Student: The target is a general stress protein from Bacteroidota: MNWLPIESLADLNKAVEDSNMEETKAVLIFKHSTRCAISSTAKFRLESFWENDENFPTYYLDLIKFRELSNKIANDFNVRHESPQALVIKGGKCIYHSSHLSISVKNIFALVKN

The starting antibody Fv, numbered sequentially along each chain, is: VH: EVQLVESGGGLVQPKGSLKLSCAASGFTFKYYMMNWVRQAPGKGLEWVARIGTKSDKYVTYYADSVKDRFTISRDDSQSMLYLQMNNLKTEDTAMYYCVRGNPRYWGQGTSVTVSS VL: DIQMTQSPASLSASVGETVTITCRASGNIDFNLAWFQQKQGKSPQLLVYNAAELADGVPSRFSGSGSGTQYSLKINSLQPEDFGSYYCQHLNPLSSTFGGGTKLEIK

The predicted pose of the binder on its target:
Amino acid sequence: MNWLPIESLADLNKAVEDSNMEETKAVLIFKHSTRCAISSTAKFRLESFWENDENFPTYYLDLIKFRELSNKIANDFNVRHESPQALVIKGGKCIYHSSHLSISVKNIFALVKN
Amino acid sequence: EVQLVESGGGLVQPKGSLKLSCAASGFTFKYYMMNWVRQAPGKGLEWVARIGTKSDKYVTYYADSVKDRFTISRDDSQSMLYLQMNNLKTEDTAMYYCVRGNPRYWGQGTSVTVSS
Amino acid sequence: DIQMTQSPASLSASVGETVTITCRASGNIDFNLAWFQQKQGKSPQLLVYNAAELADGVPSRFSGSGSGTQYSLKINSLQPEDFGSYYCQHLNPLSSTFGGGTKLEIK
Repeated sequence: MNWLPIESLADLNKAVEDSNMEETKAVLIFKHSTRCAISSTAKFRLESFWENDENFPTYYLDLIKFRELSNKIANDFNVRHESPQALVIKGGKCIYHSSHLSISVKNIFALVKN
Repeated sequence: EVQLVESGGGLVQPKGSLKLSCAASGFTFKYYMMNWVRQAPGKGLEWVARIGTKSDKYVTYYADSVKDRFTISRDDSQSMLYLQMNNLKTEDTAMYYCVRGNPRYWGQGTSVTVSS
Repeated sequence: DIQMTQSPASLSASVGETVTITCRASGNIDFNLAWFQQKQGKSPQLLVYNAAELADGVPSRFSGSGSGTQYSLKINSLQPEDFGSYYCQHLNPLSSTFGGGTKLEIK
């Protein structure tokens, strides 16, 4: 996967802007805890089975370092914070989210094939 | 089409060294973690090593059977995966496979024979 | 770390039969298990990942199931092309161990 970091408000705004581009199928935001085994397992599953697509950017947020940005995502998209958490963004809106061991590449790609 | 082509196998004496290569094409190599998996003649599959991507700082992991003797590496600019094998043992005799990710695509393998 | 015990080691069956291959982990692997088919002289091919998710292009007569430490691959209505060896693998960031394999032969 080509992980694009979210480390500032500008980075988060870029992810949202990408989701509004005509050619963009969707945008993934992955919230990761670097100190959590469940989060590392979820990240490994994404990386193992993700098929790279330039029209489906993948963003990574370190929950430990950037708690304020994590909270902003929860508020802006009206999605309860979970660790780890995957959010799929299209048209500036969260169209799907999953957390912990429910995070699945197959389920995420099913959203963009419809 | 995804292609993985291994090379560099051959006959080598015990305690010798050999470097395997895997040429990747048909995908953006630098975004995928890579593995080596081996299979001794008439035996099952054995995972050997893994290397992560730049975003994971190229972290490496090894099976206990090869730790401190084998080194996995990659060159993202040339889309190449490598396995440096040192202090080879007869037990290292196997077909060696280059494997994309956690095990989606496999090469055809390159044969290594360690014999006196 | 996690040891994978696969059974049976070999199995004979006829075309049209249904067979089940099992894989037991020495500890909980939380669905992080893949199944592979290897035909003689060929590279392995992924059949199932995440315990039950069918890989693209794999026929629906293959199915995976299980949880915790116990996992199974079921092949319904065996076809001539299904004979070969089958392996399970624990997919873990630190290491990835294979089961010992099951050789499926025509009766």

Tutor: All structures and binding effects here are computed predictions rather than laboratory measurements.

Student: Would the VL p.Asn32Ser mutant bind the target less well than the starting sequence?

Tutor: No, it is predicted to bind better, and it becomes the parent sequence. In CDR-L1, serine keeps asparagine's hydrogen bond to target Arg45, while VH Arg104 loses a salt bridge with target Glu51. The smaller polar side chain may fit more easily, but the contacts don't explain the gain.

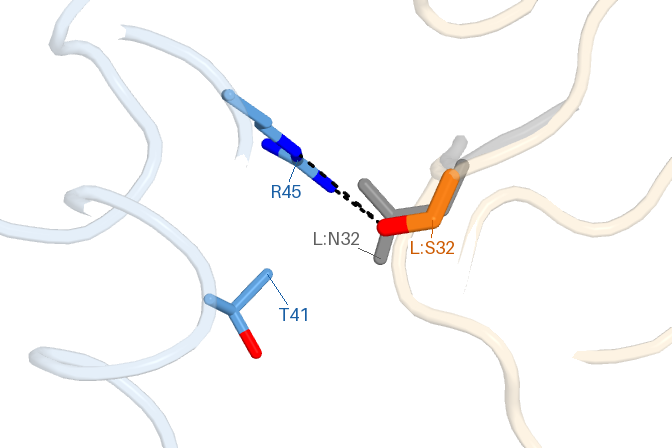
VL p.Asn32Ser, with the old side chain gray, the new one orange, and target Thr41 and Arg45 blue. Each close-up shows one of several predicted models, with close polar atoms joined by dashes; only those that persist from model to model count as bonds in the text.

Student: How does VH p.Arg100Asn / VL p.Glu53Ser alter binding?

Tutor: It erodes predicted binding, so the parent sequence stays. In CDR-H3, Asn100 lacks arginine's salt bridge with target Glu51, and VH Asn102 loses its hydrogen bond there, although VH Arg104 regains its bridge. In CDR-L2, Ser53 gives up a hydrogen bond to target Ser104 and most of the packing against target Lys106. Either lost charge could matter.

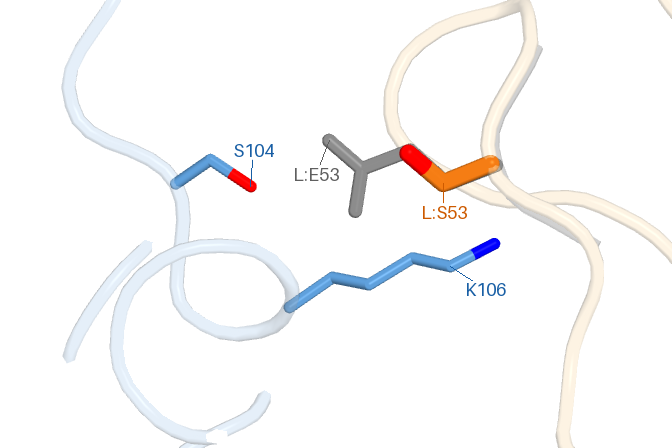
VL p.Glu53Ser beside target Ser104 and Lys106.

Student: What does VH p.Arg50Ile / VL p.Leu54Tyr do to the strength of the complex?

Tutor: It weakens the modelled complex and is dropped. Arg50 in CDR-H2 lies against target Phe44, which the shorter isoleucine hardly reaches. Leu54 in CDR-L2 only grazes target Lys106, and tyrosine finds no lasting contact. Lost packing is a plausible cause, but the two changes can't be separated.

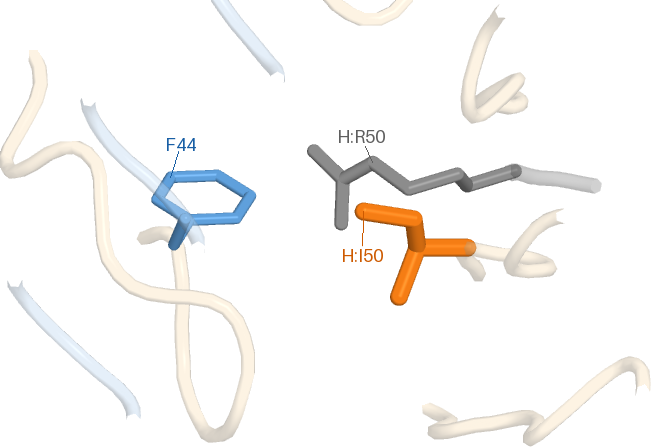
VH p.Arg50Ile beside target Phe44.

Student: How would you rate the effect of VH p.Tyr31Phe on affinity?

Tutor: There is no discernible effect on computed affinity, and the parent sequence keeps tyrosine. Either ring in CDR-H1 rests against target Met1, Asn2 and Asn52, and the backbone hydrogen bond with Met1 persists. The hydroxyl appears dispensable.

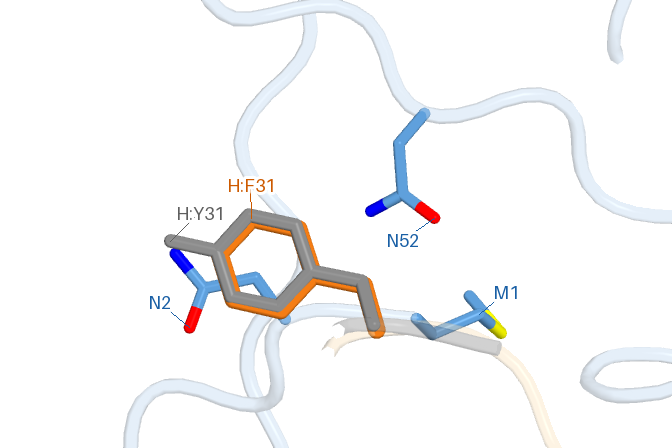
VH p.Tyr31Phe with target Met1, Asn2 and Asn52.

Student: Would VH p.Asp56Phe / VL p.Leu91Phe bind less well than the parent sequence?

Tutor: Yes, less well by prediction, so neither change is kept. In CDR-H2, Asp56 forms a salt bridge with target Lys43, though it sits near the like-charged Glu47. Phenylalanine instead packs against both and against target Phe44. In CDR-L3, Phe91 adds target Phe44 to leucine's contact with Phe49. VH Thr53 and Ser55 gain hydrogen bonds, while VH Tyr32 loses packing against target Asn52. Perhaps the added contacts can't repay the lost salt bridge or the cost of fitting bulky rings.

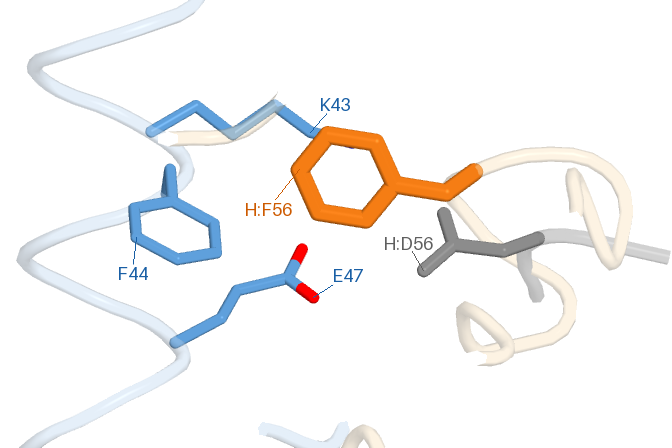
VH p.Asp56Phe with target Lys43, Phe44 and Glu47.

Student: Briefly, how does VH p.Ser55Asp / VL p.Asn50Arg affect binding?

Tutor: It sharply erodes predicted binding and is discarded. Ser55 in CDR-H2 only brushes target Trp3, as Asn50 in CDR-L2 does target Arg45 and Phe49. The mutant can't be placed reliably on the target, so repulsion between the new arginine and target Arg45 is only a guess.

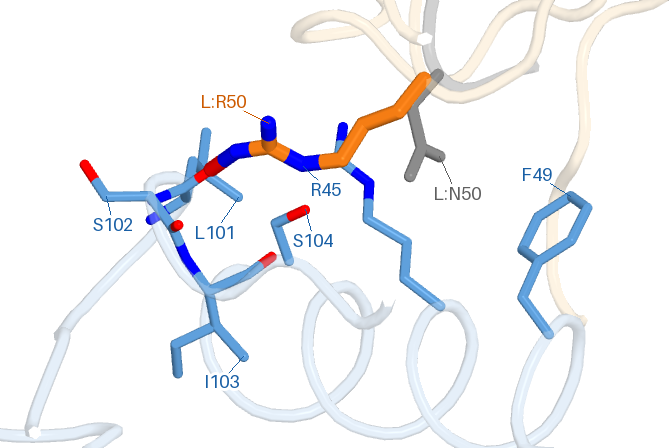
VL p.Asn50Arg with target Arg45, Phe49 and Leu101 through Ser104.

Student: What does VH p.Gly101Gln do to the complex?

Tutor: It greatly weakens the predicted complex, so glycine stays. This CDR-H3 residue lightly touches target Ser48, and with glutamine no dependable binding arrangement emerges. Its polar amide may be hard to accommodate without hydrogen-bond partners.

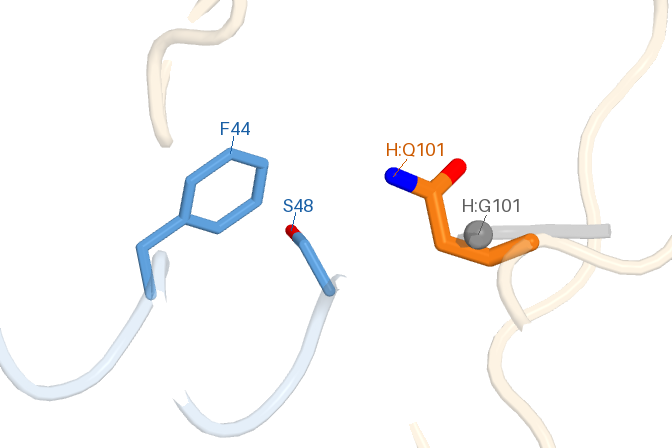
VH p.Gly101Gln near target Phe44 and Ser48.

Student: What is your assessment of affinity with VH p.Arg50Ser?

Tutor: Expected affinity decreases steeply, and the parent sequence stands. There is no trustworthy geometry to inspect, but serine is presumably too short to replace arginine's packing against target Phe44.

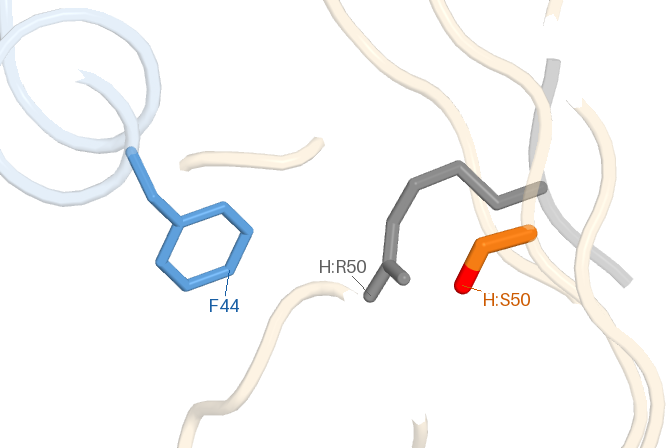
VH p.Arg50Ser beside target Phe44.

Student: Would VH p.Gly101Leu bind less well than the parent sequence?

Tutor: No, it is predicted to bind about as well, and glycine is retained. Leucine nestles against target Phe44 and Ser48, where glycine makes little contact, yet gains nothing overall. Since leucine fits, glutamine's problem is probably polarity more than size.

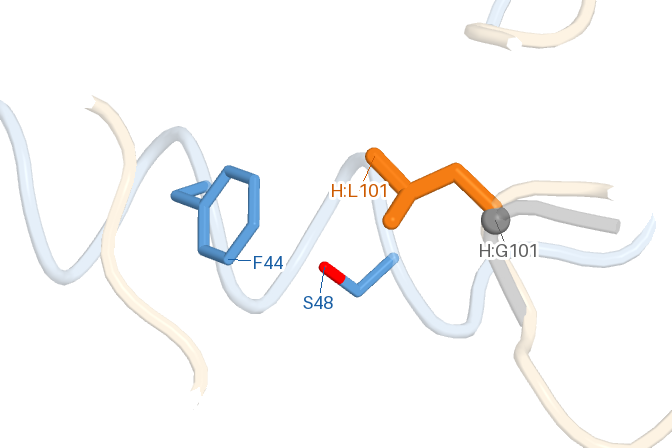
VH p.Gly101Leu near target Phe44 and Ser48.

Student: How does VH p.Arg50Asn alter binding?

Tutor: It severely erodes modelled binding, so arginine stays. Asparagine loses target Phe44 and finds no other stable partner. Like isoleucine and serine, it lacks arginine's long chain and flat, charged tip, which probably suit an aromatic ring.

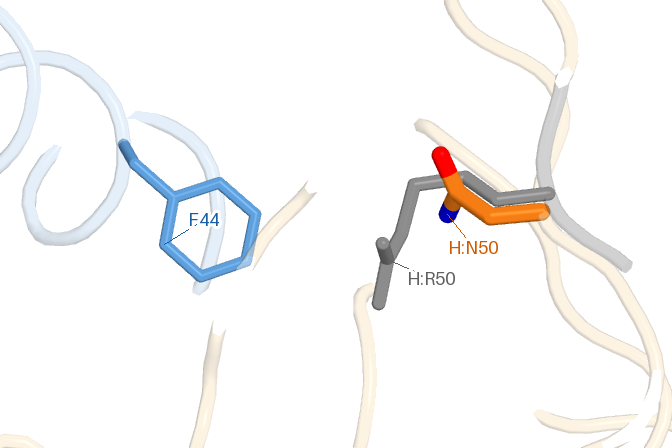
VH p.Arg50Asn beside target Phe44.

Student: What does VH p.Arg100Asn / VL p.Pro93Leu do to the strength of the complex?

Tutor: It strengthens the predicted complex, and both changes enter the parent sequence. In CDR-L3, leucine lies against target Phe44, as proline does. VH Asn100 again forfeits the salt bridge with target Glu51, which now has the like-charged VL Asp56 nearby. VH Tyr32 and Asn102 lose hydrogen bonds to the target backbone, and Asn102 also leaves target Phe49. Leucine may cover Phe44 well enough to outweigh all this, though the contacts alone don't show it.

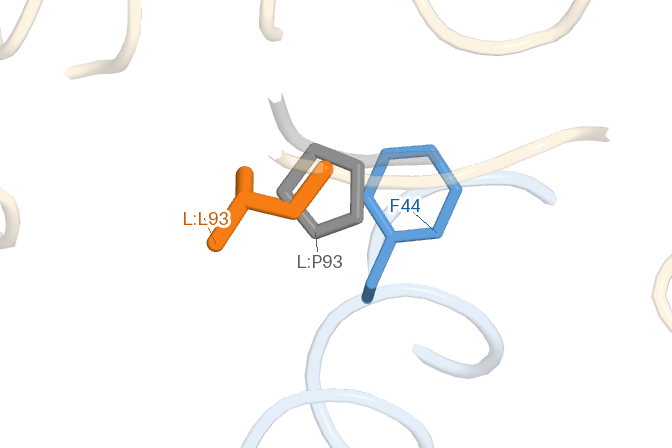
VL p.Pro93Leu beside target Phe44.

Student: How does affinity respond to VH p.Tyr32His / VL p.Phe31Asn / VL p.Glu53Asp?

Tutor: Computed affinity increases, making this the parent sequence. His32 in CDR-H1 keeps a hydrogen bond to target Asn52 without tyrosine's packing. Asn31 in CDR-L1 skims target Arg45 as phenylalanine does, and Asp53 in CDR-L2 keeps a negative charge against target Lys106. VH Asn102 recovers its backbone hydrogen bond with target Ser48, which may help, but no single change can take the credit.

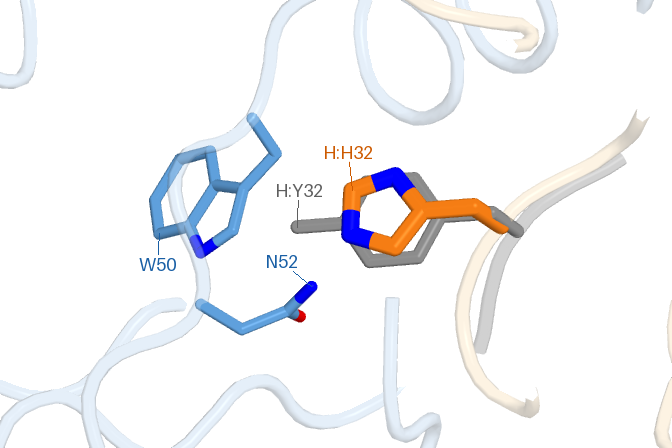
VH p.Tyr32His with target Trp50 and Asn52.

Student: Would VL p.Asp53Leu bind less well than the parent sequence?

Tutor: Yes, far less well in the prediction, so aspartate stays. Leucine loses the contact with target Lys106, gains no steady replacement, and the antibody sits differently on the target. Together with the earlier mutant carrying serine here, this suggests that an acidic side chain suits the neighboring lysine.

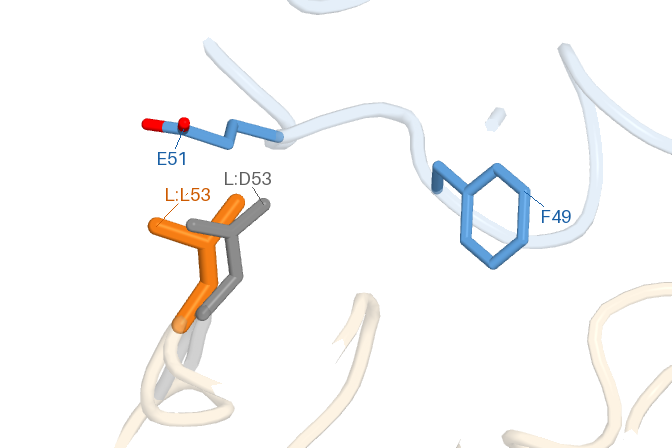
VL p.Asp53Leu, with the old binder overlaid on the new pose, and target Phe49 and Glu51.

Student: How does VH p.Asp56His / VL p.Ile29Gln / VL p.Tyr49Val affect binding?

Tutor: It heavily erodes predicted binding, and none of it is kept. In the parent sequence, VH Asp56 pairs with target Lys43, Ile29 in CDR-L1 grazes target Arg45, and the VL framework's Tyr49 leans on target Phe49. Losing the charge pair or the aromatic contact could hurt, but the mutant's placement is too uncertain to tell.

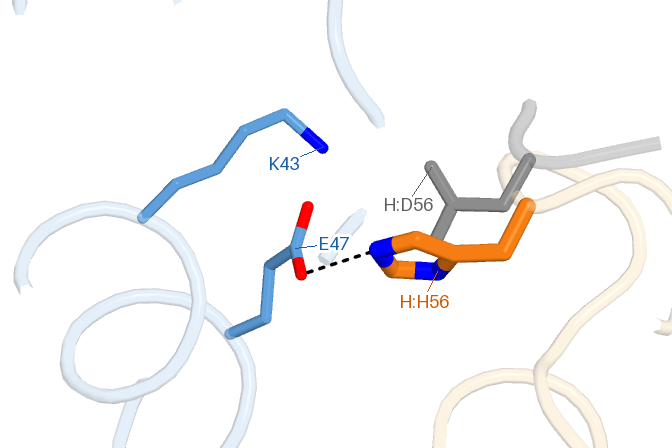
VH p.Asp56His with target Lys43 and Glu47.

Student: What does VH p.His32Leu / VH p.Pro103Phe / VL p.Ser32Asp do to the complex?

Tutor: It greatly weakens the modelled complex and is set aside. VH Leu32 loses the hydrogen bond to target Asn52, and Phe103 in CDR-H3 loses proline's packing against target Phe49. VH Met33 slips off target Glu47, and VH Asn102 rearranges against target Ser48 and Phe49. VL Asp32 turns the hydrogen bond with target Arg45 into a salt bridge, but that attractive pairing doesn't rescue the combination.

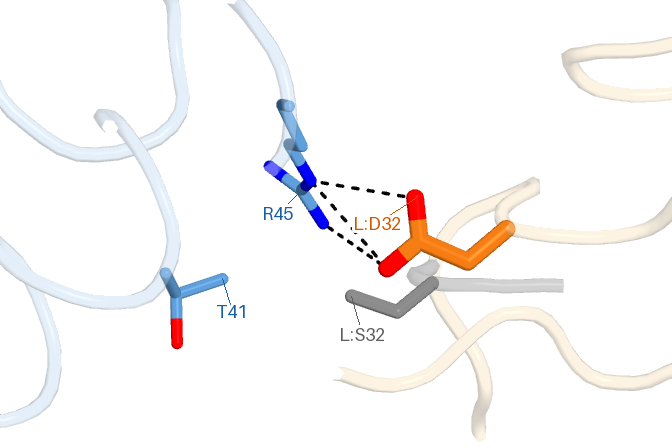
VL p.Ser32Asp with target Thr41 and Arg45.

Student: How would you rate the effect of VH p.Asn100Arg on affinity?

Tutor: Predicted affinity increases, and the change is kept. Asparagine has no steady partner, whereas arginine restores the salt bridge with target Glu51. VH Asn102 gains a hydrogen bond to that glutamate and packing against target Phe49, and VH Met33 meets target Ser48. These gains apparently outweigh losing VH His32's hydrogen bond to target Asn52 and VH Asp56's bridge to target Lys43, perhaps helped by Asp56 no longer lying near target Glu47. The reversal also suggests that VL Leu93 drives the earlier gain it shares with Asn100.

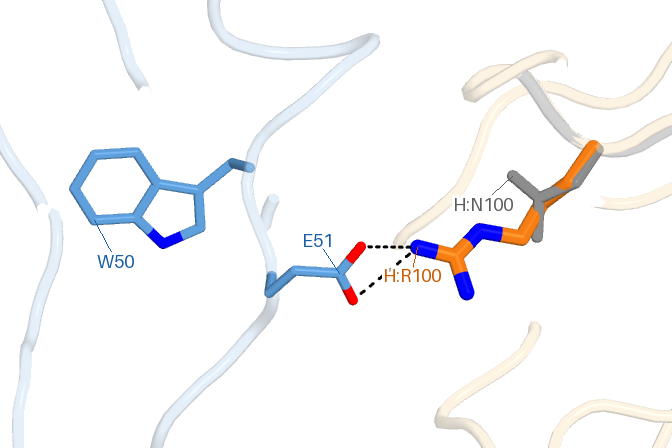
VH p.Asn100Arg with target Trp50 and Glu51.

Student: Which design is best overall?

Tutor: This last mutant, whose sequence is: VH: EVQLVESGGGLVQPKGSLKLSCAASGFTFKYHMMNWVRQAPGKGLEWVARIGTKSDKYVTYYADSVKDRFTISRDDSQSMLYLQMNNLKTEDTAMYYCVRGNPRYWGQGTSVTVSS VL: DIQMTQSPASLSASVGETVTITCRASGNIDNSLAWFQQKQGKSPQLLVYNAADLADGVPSRFSGSGSGTQYSLKINSLQPEDFGSYYCQHLNLLSSTFGGGTKLEIK

It carries VH p.Tyr32His and VL p.Phe31Asn / p.Asn32Ser / p.Glu53Asp / p.Pro93Leu, with VH Arg100 as at the start. It is predicted to bind far better than the starting antibody, through a confidently modelled interface.

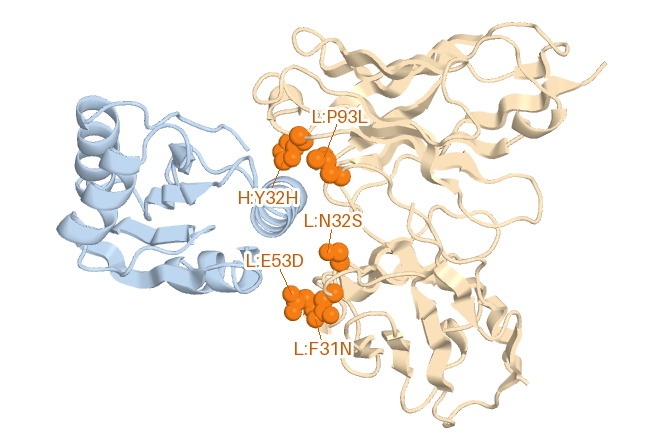
The final complex, with the target pale blue, the binder pale orange, and side chains that differ from the start as orange spheres.

Student: So what does this target want from a binder?

Tutor: The predictions favor packing around the target's helical Phe44 and Phe49. Phe44 takes the long VH Arg50 and the hydrophobic VH Met33 and VL Leu93, while Phe49 takes VH Asn102 and the rings of VH Pro103 and VL Tyr49.

Around that core, they favor positive VH Arg100 and polar VH Asn102 for target Glu51, small polar VL Ser32 alongside VL Asp30 for target Arg45, and an aromatic ring at VH position 31 for the target's N-terminus. An acid at VL position 53 also seems preferred, although its contact with target Lys106 isn't prominent in the final complex.

They argue against shortening VH Arg50, glutamine at VH position 101, and leucine at VL position 53. Replacing VH Asp56, VH Pro103 or VL Tyr49 also looks risky, though that evidence comes only from combined changes. Extra contacts alone don't ensure better predicted binding.